# Antibody substitutions against a HicA family toxin

The target is a type II toxin-antitoxin system HicA family toxin from Alphaproteobacteria.

Target sequence: MASKHLRDCARLCRAAGLSVLGVEFGGKHVRFRCEEGVMILPSTPSDRRWGRNAAAQARRMKRDAG

Starting antibody Fv, numbered sequentially along each chain: VH: QVQLVQSGAEVKKPGSSVKVSCKASGGTFGIGQASWVRQAPGQGLEWMGWISTVLESANYAQKFQGRVIITADESSNTAYMELNSLKSEDTAVYYCAKRRYPENPLDPDDTNKGLDIWGQGTMVTVSS VL: DIVLTQTPLSLPVSLGDQASISCRSSQSLDDSRGLYVLHWYLQKPGQSPKLLIYKISNRASGVPDRFSGSGSGTDFTLKISRVEAEDLGVYFCSQEYAPPRVTFGAGTKLELK

A model of the two together, with the target as the first chain:
Amino acid sequence: MASKHLRDCARLCRAAGLSVLGVEFGGKHVRFRCEEGVMILPSTPSDRRWGRNAAAQARRMKRDAG
Amino acid sequence: QVQLVQSGAEVKKPGSSVKVSCKASGGTFGIGQASWVRQAPGQGLEWMGWISTVLESANYAQKFQGRVIITADESSNTAYMELNSLKSEDTAVYYCAKRRYPENPLDPDDTNKGLDIWGQGTMVTVSS
Amino acid sequence: DIVLTQTPLSLPVSLGDQASISCRSSQSLDDSRGLYVLHWYLQKPGQSPKLLIYKISNRASGVPDRFSGSGSGTDFTLKISRVEAEDLGVYFCSQEYAPPRVTFGAGTKLELK
């Protein structure tokens, strides 16, 4: 479950057009280092809207870099 | 404390293959990612490649492209490095290594700290 | 690929000496995004390498304050203010680009005269 969630987070970042370069995680958060910036997401899906919220955040980061 | 424990020494003939394992034990999050680094006798360190199970990707040094395959099995918390078409110059100690997971990934100073966890090394000898 | 050139390759010292090891990269590692990082490792005889300095100047846990790292651009330096016997071994500089595509310098052997 947690491993699938982390993979889903990585795929979501890439789908938004982010160039994902690295990942580090511990405790409650995961950190994706992208060329466009840093995405910080929960390590587990605690909110049913997490995917929509994360996608919006990733798209904003892509736009701001562009 | 995360520890990396590697498989035992191997003696191989030229032209054959070797597959070295690296099991992560202790700690909360398992293998997740692993690098492989080798050292020929009396020589320096040579990065071979890396895998991330979260990013679902592997990258190899150009020198080893086409001969090395790095995989990971999350269920056994083990990474593997397979080197094919062995030659005598592949005689070396092979290390797995990984970045320690940060205590606080929100703190940039607690991230990107290099390869802080190393296995004990696996001697691979290639001889006829 | 980035090439790291270490000098000297062998550094004979007496205990108590100051030691200085240079690492020069084939291209600048300056990067406002923090994507290029430079580290130093120490490998003592018969042991696996150990992280010594990360991100140019930060000492890893348990590393004494006699070790310091500095540099920017293409030029990086590791200094030991007073060499002790436990400091002998081979020092490697290393650079990585995230995710960790890594290169190592050839190493500098710190040894007794």

Every structure and binding change here comes from a computational model, not from measurement.

## Light Pro99Arg

Light Pro99, in CDR-L3, grazes target Leu21 and Gly22. How does arginine fare there?

Prediction: This candidate is expected to bind much more weakly, and the starting design stays. No reliable pose emerges, so the contacts cannot say why.

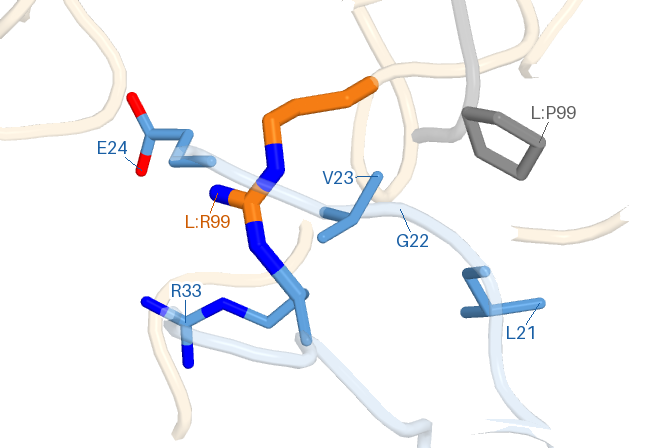
Light Pro99Arg with target Leu21 and Gly22, showing the old side chain in gray, the new in orange and the target in blue. Throughout, dashed lines are the polar contacts of just the one model drawn; some don't hold up in repeat predictions, and the text doesn't count them.

## Heavy Val54Trp

Heavy Val54, in CDR-H2, rests against target Leu6, Val23 and Phe32. What does tryptophan do?

Prediction: It is predicted to bind worse and is dropped. Tryptophan reaches target Ser3 and Phe25 but loses Phe32, suggesting that valine sits deeper in this hydrophobic patch.

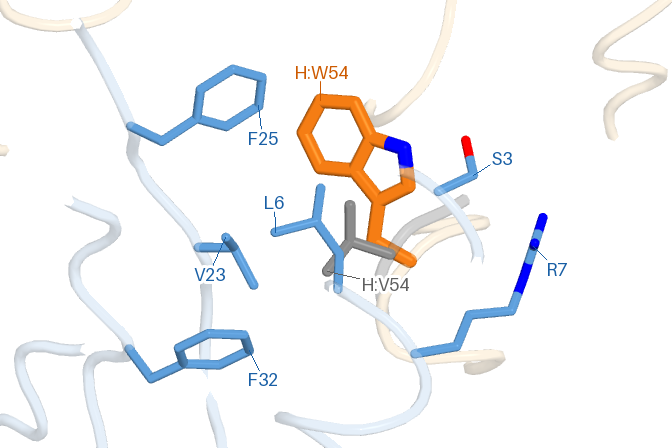
Heavy Val54Trp with target Leu6, Val23, Phe25 and Phe32.

## Heavy Pro102Val

Heavy Pro102, in CDR-H3, lies against target Glu24. What happens with valine?

Prediction: The candidate is predicted to bind more tightly and becomes the best design so far. Valine keeps that contact and forms a backbone-to-backbone hydrogen bond with target Phe25, probably using the amide hydrogen that proline lacks. Heavy Gln33 also gains a hydrogen bond to the target Val23 backbone.

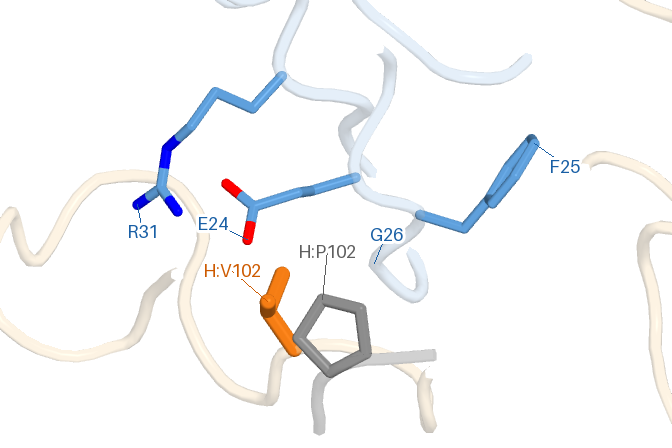
Heavy Pro102Val with target Glu24 and Phe25.

## Heavy Leu55Trp

Heavy Leu55 contacts target Val20, Gly22 and Val23, with a backbone hydrogen bond to Arg14. How does tryptophan compare?

Prediction: It is a much poorer predicted binder and is discarded. The model finds no dependable pose; the ring may be too bulky here.

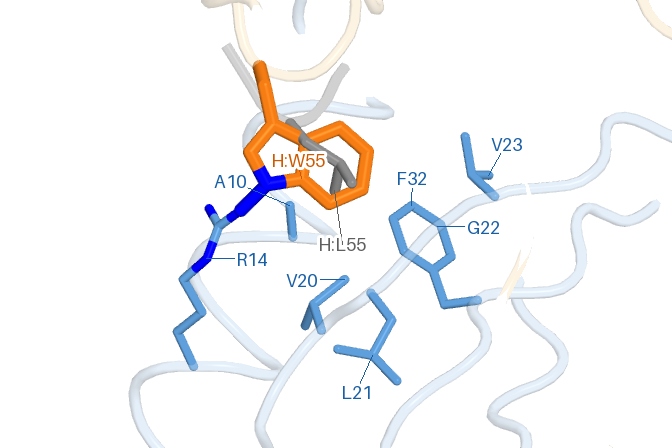
Heavy Leu55Trp with target Arg14, Val20, Gly22 and Val23.

## Heavy Phe29Ser/Leu106Gln/Pro108Gln

Heavy Phe29 touches target Met1, Leu6, Phe25 and Ser43. Heavy Leu106 meets target Ile40, and heavy Pro108 brushes Arg31. What follows when all three turn polar?

Prediction: The combination is expected to hurt badly and is not kept. Gln108 makes a backbone hydrogen bond to target Arg31, but Ser29 and Gln106 make no lasting contact. Lost hydrophobic packing is a plausible cause, though no single substitution can be blamed.

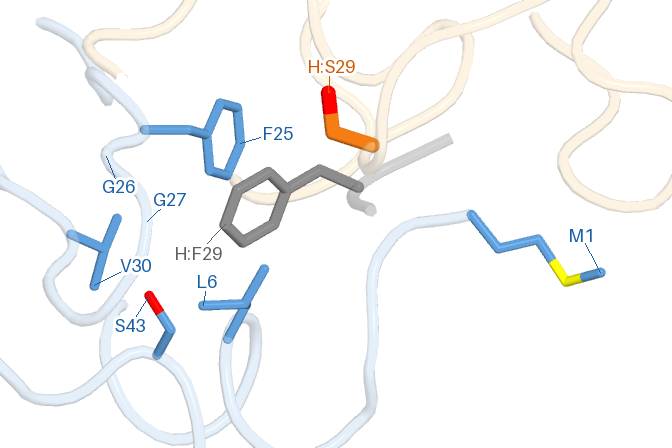
Heavy Phe29Ser with target Met1, Leu6, Phe25 and Ser43.

## Heavy Val102Pro/Thr111Asp

Heavy Val102 touches target Glu24 and bonds to the Phe25 backbone, while heavy Thr111 hydrogen-bonds to target Glu24, Arg31 and Arg33. How do proline and aspartate do?

Prediction: The pair is predicted to bind more weakly and is set aside. Asp111 forms salt bridges with both arginines but sits near the like-charged Glu24. Proline forfeits the backbone bond, which likely contributes to the decline.

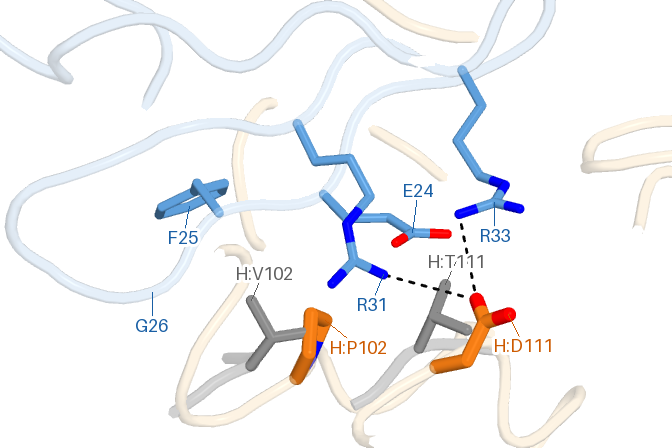
Heavy Val102Pro/Thr111Asp with target Glu24, Phe25, Arg31 and Arg33.

## Heavy Thr53Trp

Heavy Thr53 only skims target Arg7. What would a large aromatic change?

Prediction: This candidate is predicted to bind worse, so threonine stays. Tryptophan merely grazes target Ser3 and Arg7, which leaves the decline unexplained.

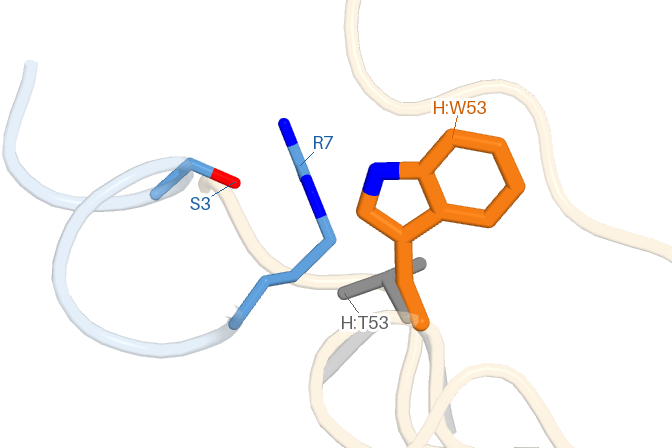
Heavy Thr53Trp with target Ser3 and Arg7.

## Heavy Gly32Tyr/Leu106Phe

Heavy Gly32, in CDR-H1, hardly reaches target Phe25, and heavy Leu106 rests on target Ile40. What do two aromatic rings bring?

Prediction: The result is a better predicted binder, and both substitutions carry forward. Tyr32 lies against target Ser3, Leu6 and Phe25, while Phe106 spans target His29 and Ile40. Either ring, or both, may help by burying more surface, even though heavy Phe29 loses target Leu6.

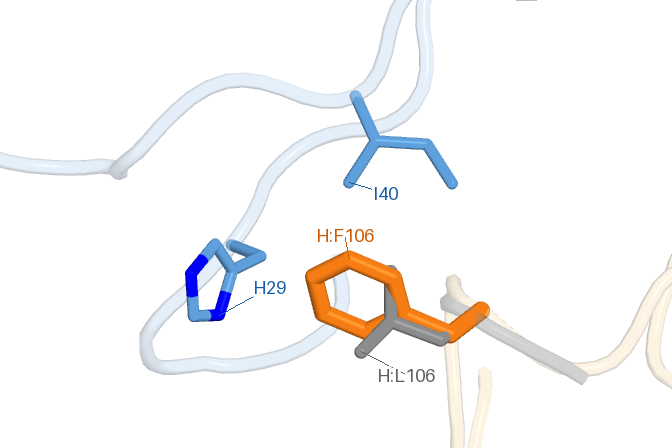
Heavy Leu106Phe with target His29 and Ile40.

## Heavy Pro105Asn and light Gly34Gln

Heavy Pro105 contacts target Gly26 and His29 and makes a backbone hydrogen bond to Arg31. Light Gly34 makes one to target Arg33. How do amide side chains fare?

Prediction: They are expected to hurt and are left behind. Asn105 loses steady contact, Gln34 only brushes target Arg33, and heavy Phe106 slips off target His29. Proline and glycine may support loop shapes that the replacements disturb.

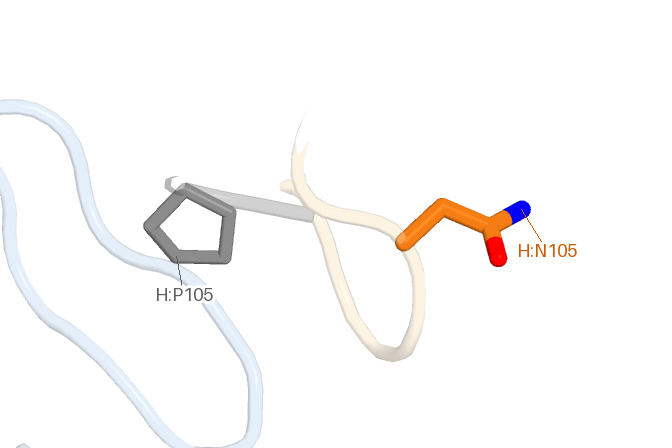
Heavy Pro105Asn, with the old binder laid onto the new pose and no target residue close enough to draw.

## Heavy Val54Asp and light Arg33Leu/Pro100Gln

Heavy Val54 now nestles among target Leu6, Val23, Phe25 and Phe32. Light Arg33 skims target Arg33 and Glu35, and light Pro100 skims target Leu21. What does this trio do?

Prediction: The candidate is predicted to bind far worse and is dropped. Without a trustworthy pose the cause is uncertain, but placing aspartate's charge in a hydrophobic patch is a likely cost.

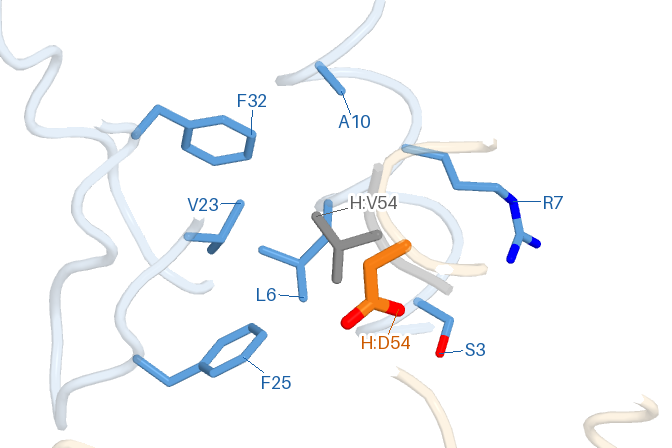
Heavy Val54Asp with target Leu6, Val23, Phe25 and Phe32.

## Heavy Glu56Trp/Pro108Ile

Heavy Glu56 lies against target Arg7 and forms salt bridges with Arg11 and Arg14. Heavy Pro108 grazes target Arg31. What happens with hydrophobic replacements?

Prediction: The pair is predicted to bind much more weakly and is not retained. Trp56 keeps only target Arg7, and Ile108 has no stable contact. Losing the acid beside this positively charged helix probably matters, although the two changes are not separated.

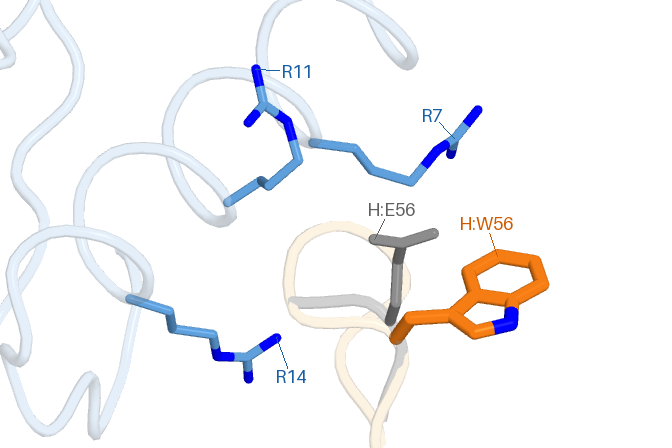
Heavy Glu56Trp with target Arg7, Arg11 and Arg14.

## Heavy Phe29Tyr/Tyr101Glu and light Pro100Ser

Heavy Phe29 no longer holds a steady contact, heavy Tyr101 rests on target Phe25, and light Pro100 brushes target Leu21. How does this combination compare?

Prediction: It is predicted to bind better and becomes the best design so far. Tyr29 contacts target Leu6, Phe25 and Gly26 and hydrogen-bonds to the Gly26 and Gly27 backbone. Light Ser100 bonds to the target Leu21 backbone, while Glu101 only grazes target Phe25. The new hydrogen bonds may outweigh the lost packing, but credit belongs to the set.

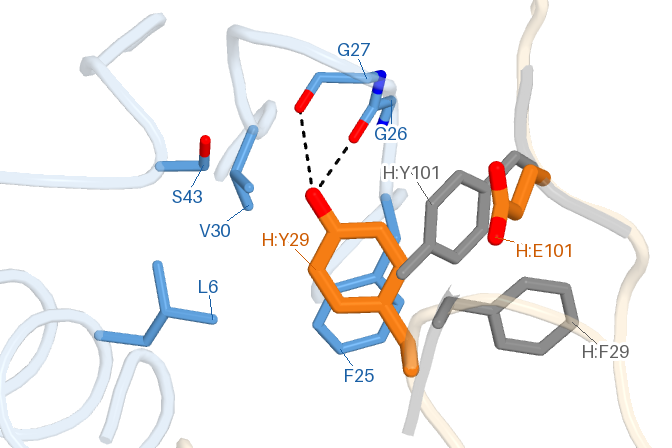
Heavy Phe29Tyr/Tyr101Glu with target Leu6, Phe25, Gly26 and Gly27.

## Heavy Tyr32Leu/Val54Asp/Phe106His

Heavy Tyr32 covers target Ser3, Leu6 and Phe25; heavy Val54 meets Leu6, Val23, Phe25 and Phe32; and heavy Phe106 touches His29 and Ile40. What follows from replacing all three?

Prediction: This is a far poorer predicted binder and is discarded. Leu32 keeps only target Phe25, Asp54 loses Val23 and Phe32, and His106 loses His29. Thinner packing at all three sites could explain it.

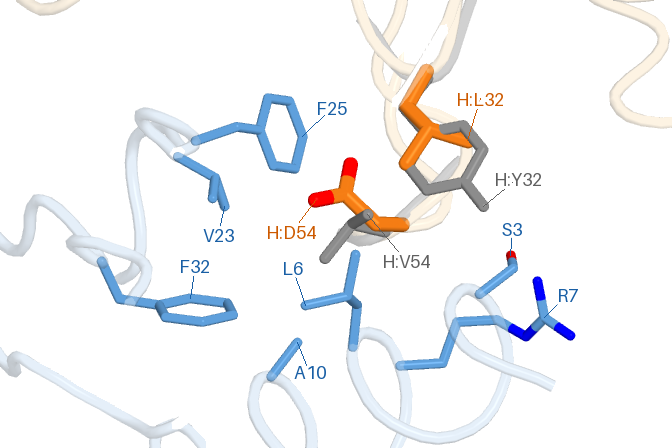
Heavy Tyr32Leu/Val54Asp with target Leu6, Val23, Phe25 and Phe32.

## Heavy Leu55Trp and light Arg33Glu/Ser100Asn

Heavy Leu55 touches target Val20, Gly22, Val23 and Phe32 and bonds to Arg14. Light Arg33 skims target Arg33 and Glu35, and light Ser100 bonds to the target Leu21 backbone. How do these substitutions fare together?

Prediction: They are expected to hurt greatly, and none is kept. Light Asn100 preserves its bond and light Glu33 gains a backbone bond to target Arg33, but Trp55 loses target Arg14, Val23 and Phe32. Tryptophan is the main suspect, given its earlier result alone.

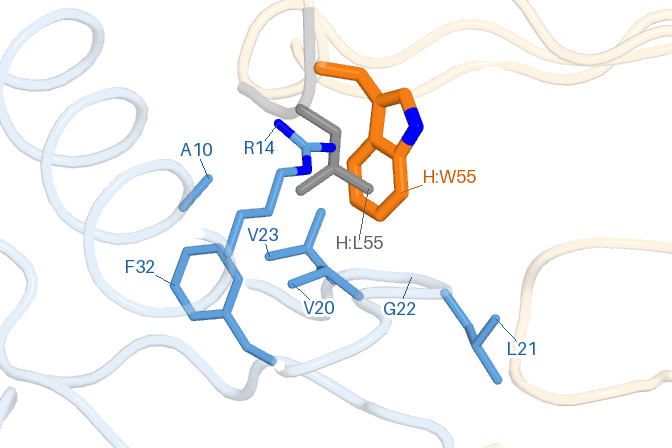
Heavy Leu55Trp with target Arg14, Val20, Val23 and Phe32.

## Heavy Ser57Thr

Heavy Ser57 has no lasting target contact. What does an added methyl group do?

Prediction: The candidate is predicted to bind about as well, and serine stays. Thr57 hydrogen-bonds to target Arg14 while light Ser100 loses its bond to target Leu21, perhaps an even trade.

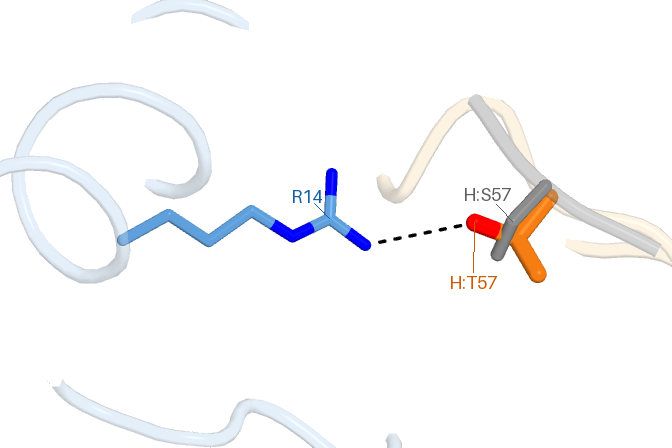
Heavy Ser57Thr with target Arg14.

## Light Tyr97Gly

Light Tyr97 leans on target Leu21 and hydrogen-bonds to Glu35. What happens without its side chain?

Prediction: The design is predicted to bind more weakly, so tyrosine remains. Glycine loses both interactions, and heavy-chain contacts shift too. The ring probably supplies useful packing.

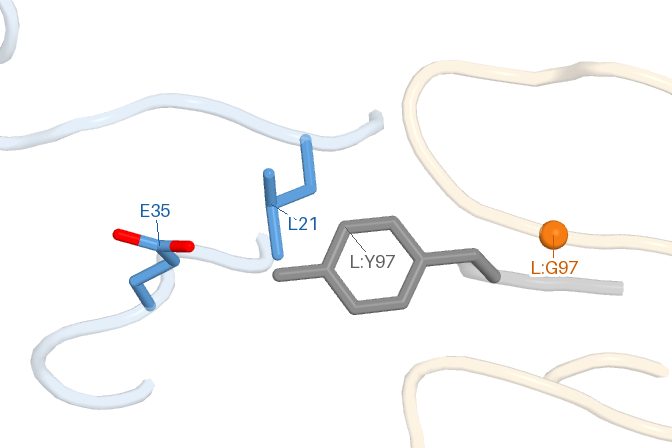
Light Tyr97Gly with target Leu21 and Glu35.

## Heavy Thr111Asp and light Arg101Ser

Heavy Thr111 hydrogen-bonds to target Glu24, Arg31 and Arg33, while light Arg101 has no steady contact. What do aspartate and serine change?

Prediction: Expected binding is about the same, and neither is adopted. Asp111 trades the hydrogen bonds for a salt bridge with target Arg33, and Ser101 stays out of contact. This suggests that proline was the larger problem in heavy Val102Pro/Thr111Asp.

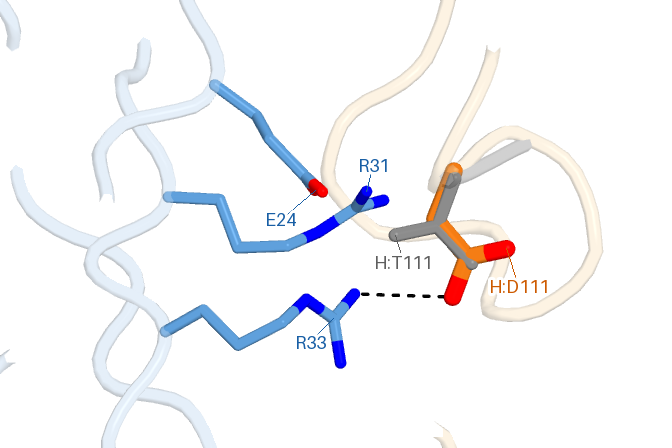
Heavy Thr111Asp with target Glu24, Arg31 and Arg33.

## Heavy Pro108Gly and light Tyr97Trp

Heavy Pro108 brushes target Arg31, and light Tyr97 engages target Leu21 and Glu35. How do glycine and tryptophan compare?

Prediction: The pair is predicted to bind similarly and is not carried forward. Gly108 makes no steady contact. Trp97 rests against both target residues without the hydrogen bond, so the ring may matter more than the hydroxyl.

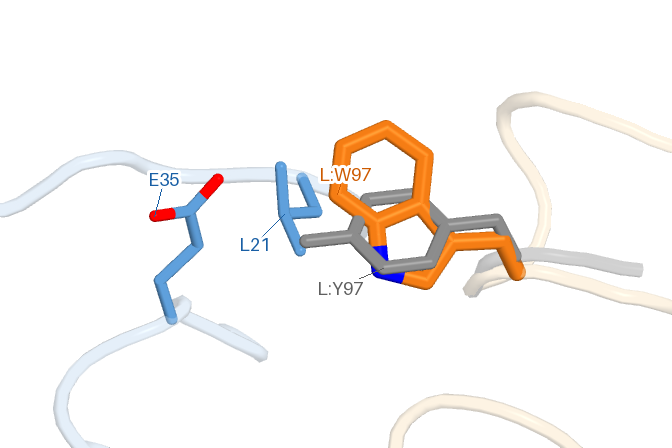
Light Tyr97Trp with target Leu21 and Glu35.

## What this target wants from a binder

The best design overall carries heavy Phe29Tyr/Gly32Tyr/Tyr101Glu/Pro102Val/Leu106Phe and light Pro100Ser. It is predicted to bind much more tightly than the start, with a confidently modelled interface.

Final sequence: VH: QVQLVQSGAEVKKPGSSVKVSCKASGGTYGIYQASWVRQAPGQGLEWMGWISTVLESANYAQKFQGRVIITADESSNTAYMELNSLKSEDTAVYYCAKRREVENPFDPDDTNKGLDIWGQGTMVTVSS VL: DIVLTQTPLSLPVSLGDQASISCRSSQSLDDSRGLYVLHWYLQKPGQSPKLLIYKISNRASGVPDRFSGSGSGTDFTLKISRVEAEDLGVYFCSQEYAPSRVTFGAGTKLELK

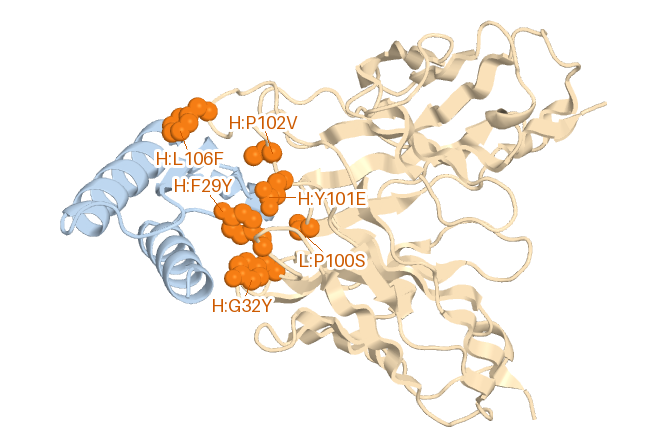
The final complex, with the target pale blue, the binder pale orange and side chains that differ from the start as orange spheres.

The predictions favor compact hydrophobic residues, heavy Val54 and Leu55, on the patch around target Val23 and Phe32. Rings suit the surrounding surface: tyrosines at heavy 29 and 32 against target Leu6 and Phe25, phenylalanine at heavy 106 against His29 and Ile40, and an aromatic at light 97 against Leu21. The heavy-chain rings improved predictions only in combinations, so their individual value is uncertain.

Among polar contacts, the model favors a free backbone amide at heavy 102 for target Phe25 and an acid at heavy 56 facing target Arg11 and Arg14. Heavy Glu74, never varied, pairs with target Arg7. Heavy Pro105 and Thr111 help hold CDR-H3 against target Arg31, though position 111 appears to tolerate aspartate.

The predictions argue against tryptophan at heavy 53, 54 or 55, proline at heavy 102, arginine at light 99 and glycine at light 97. Aspartate at heavy 54 also looks unfavorable, although it appears only alongside other substitutions.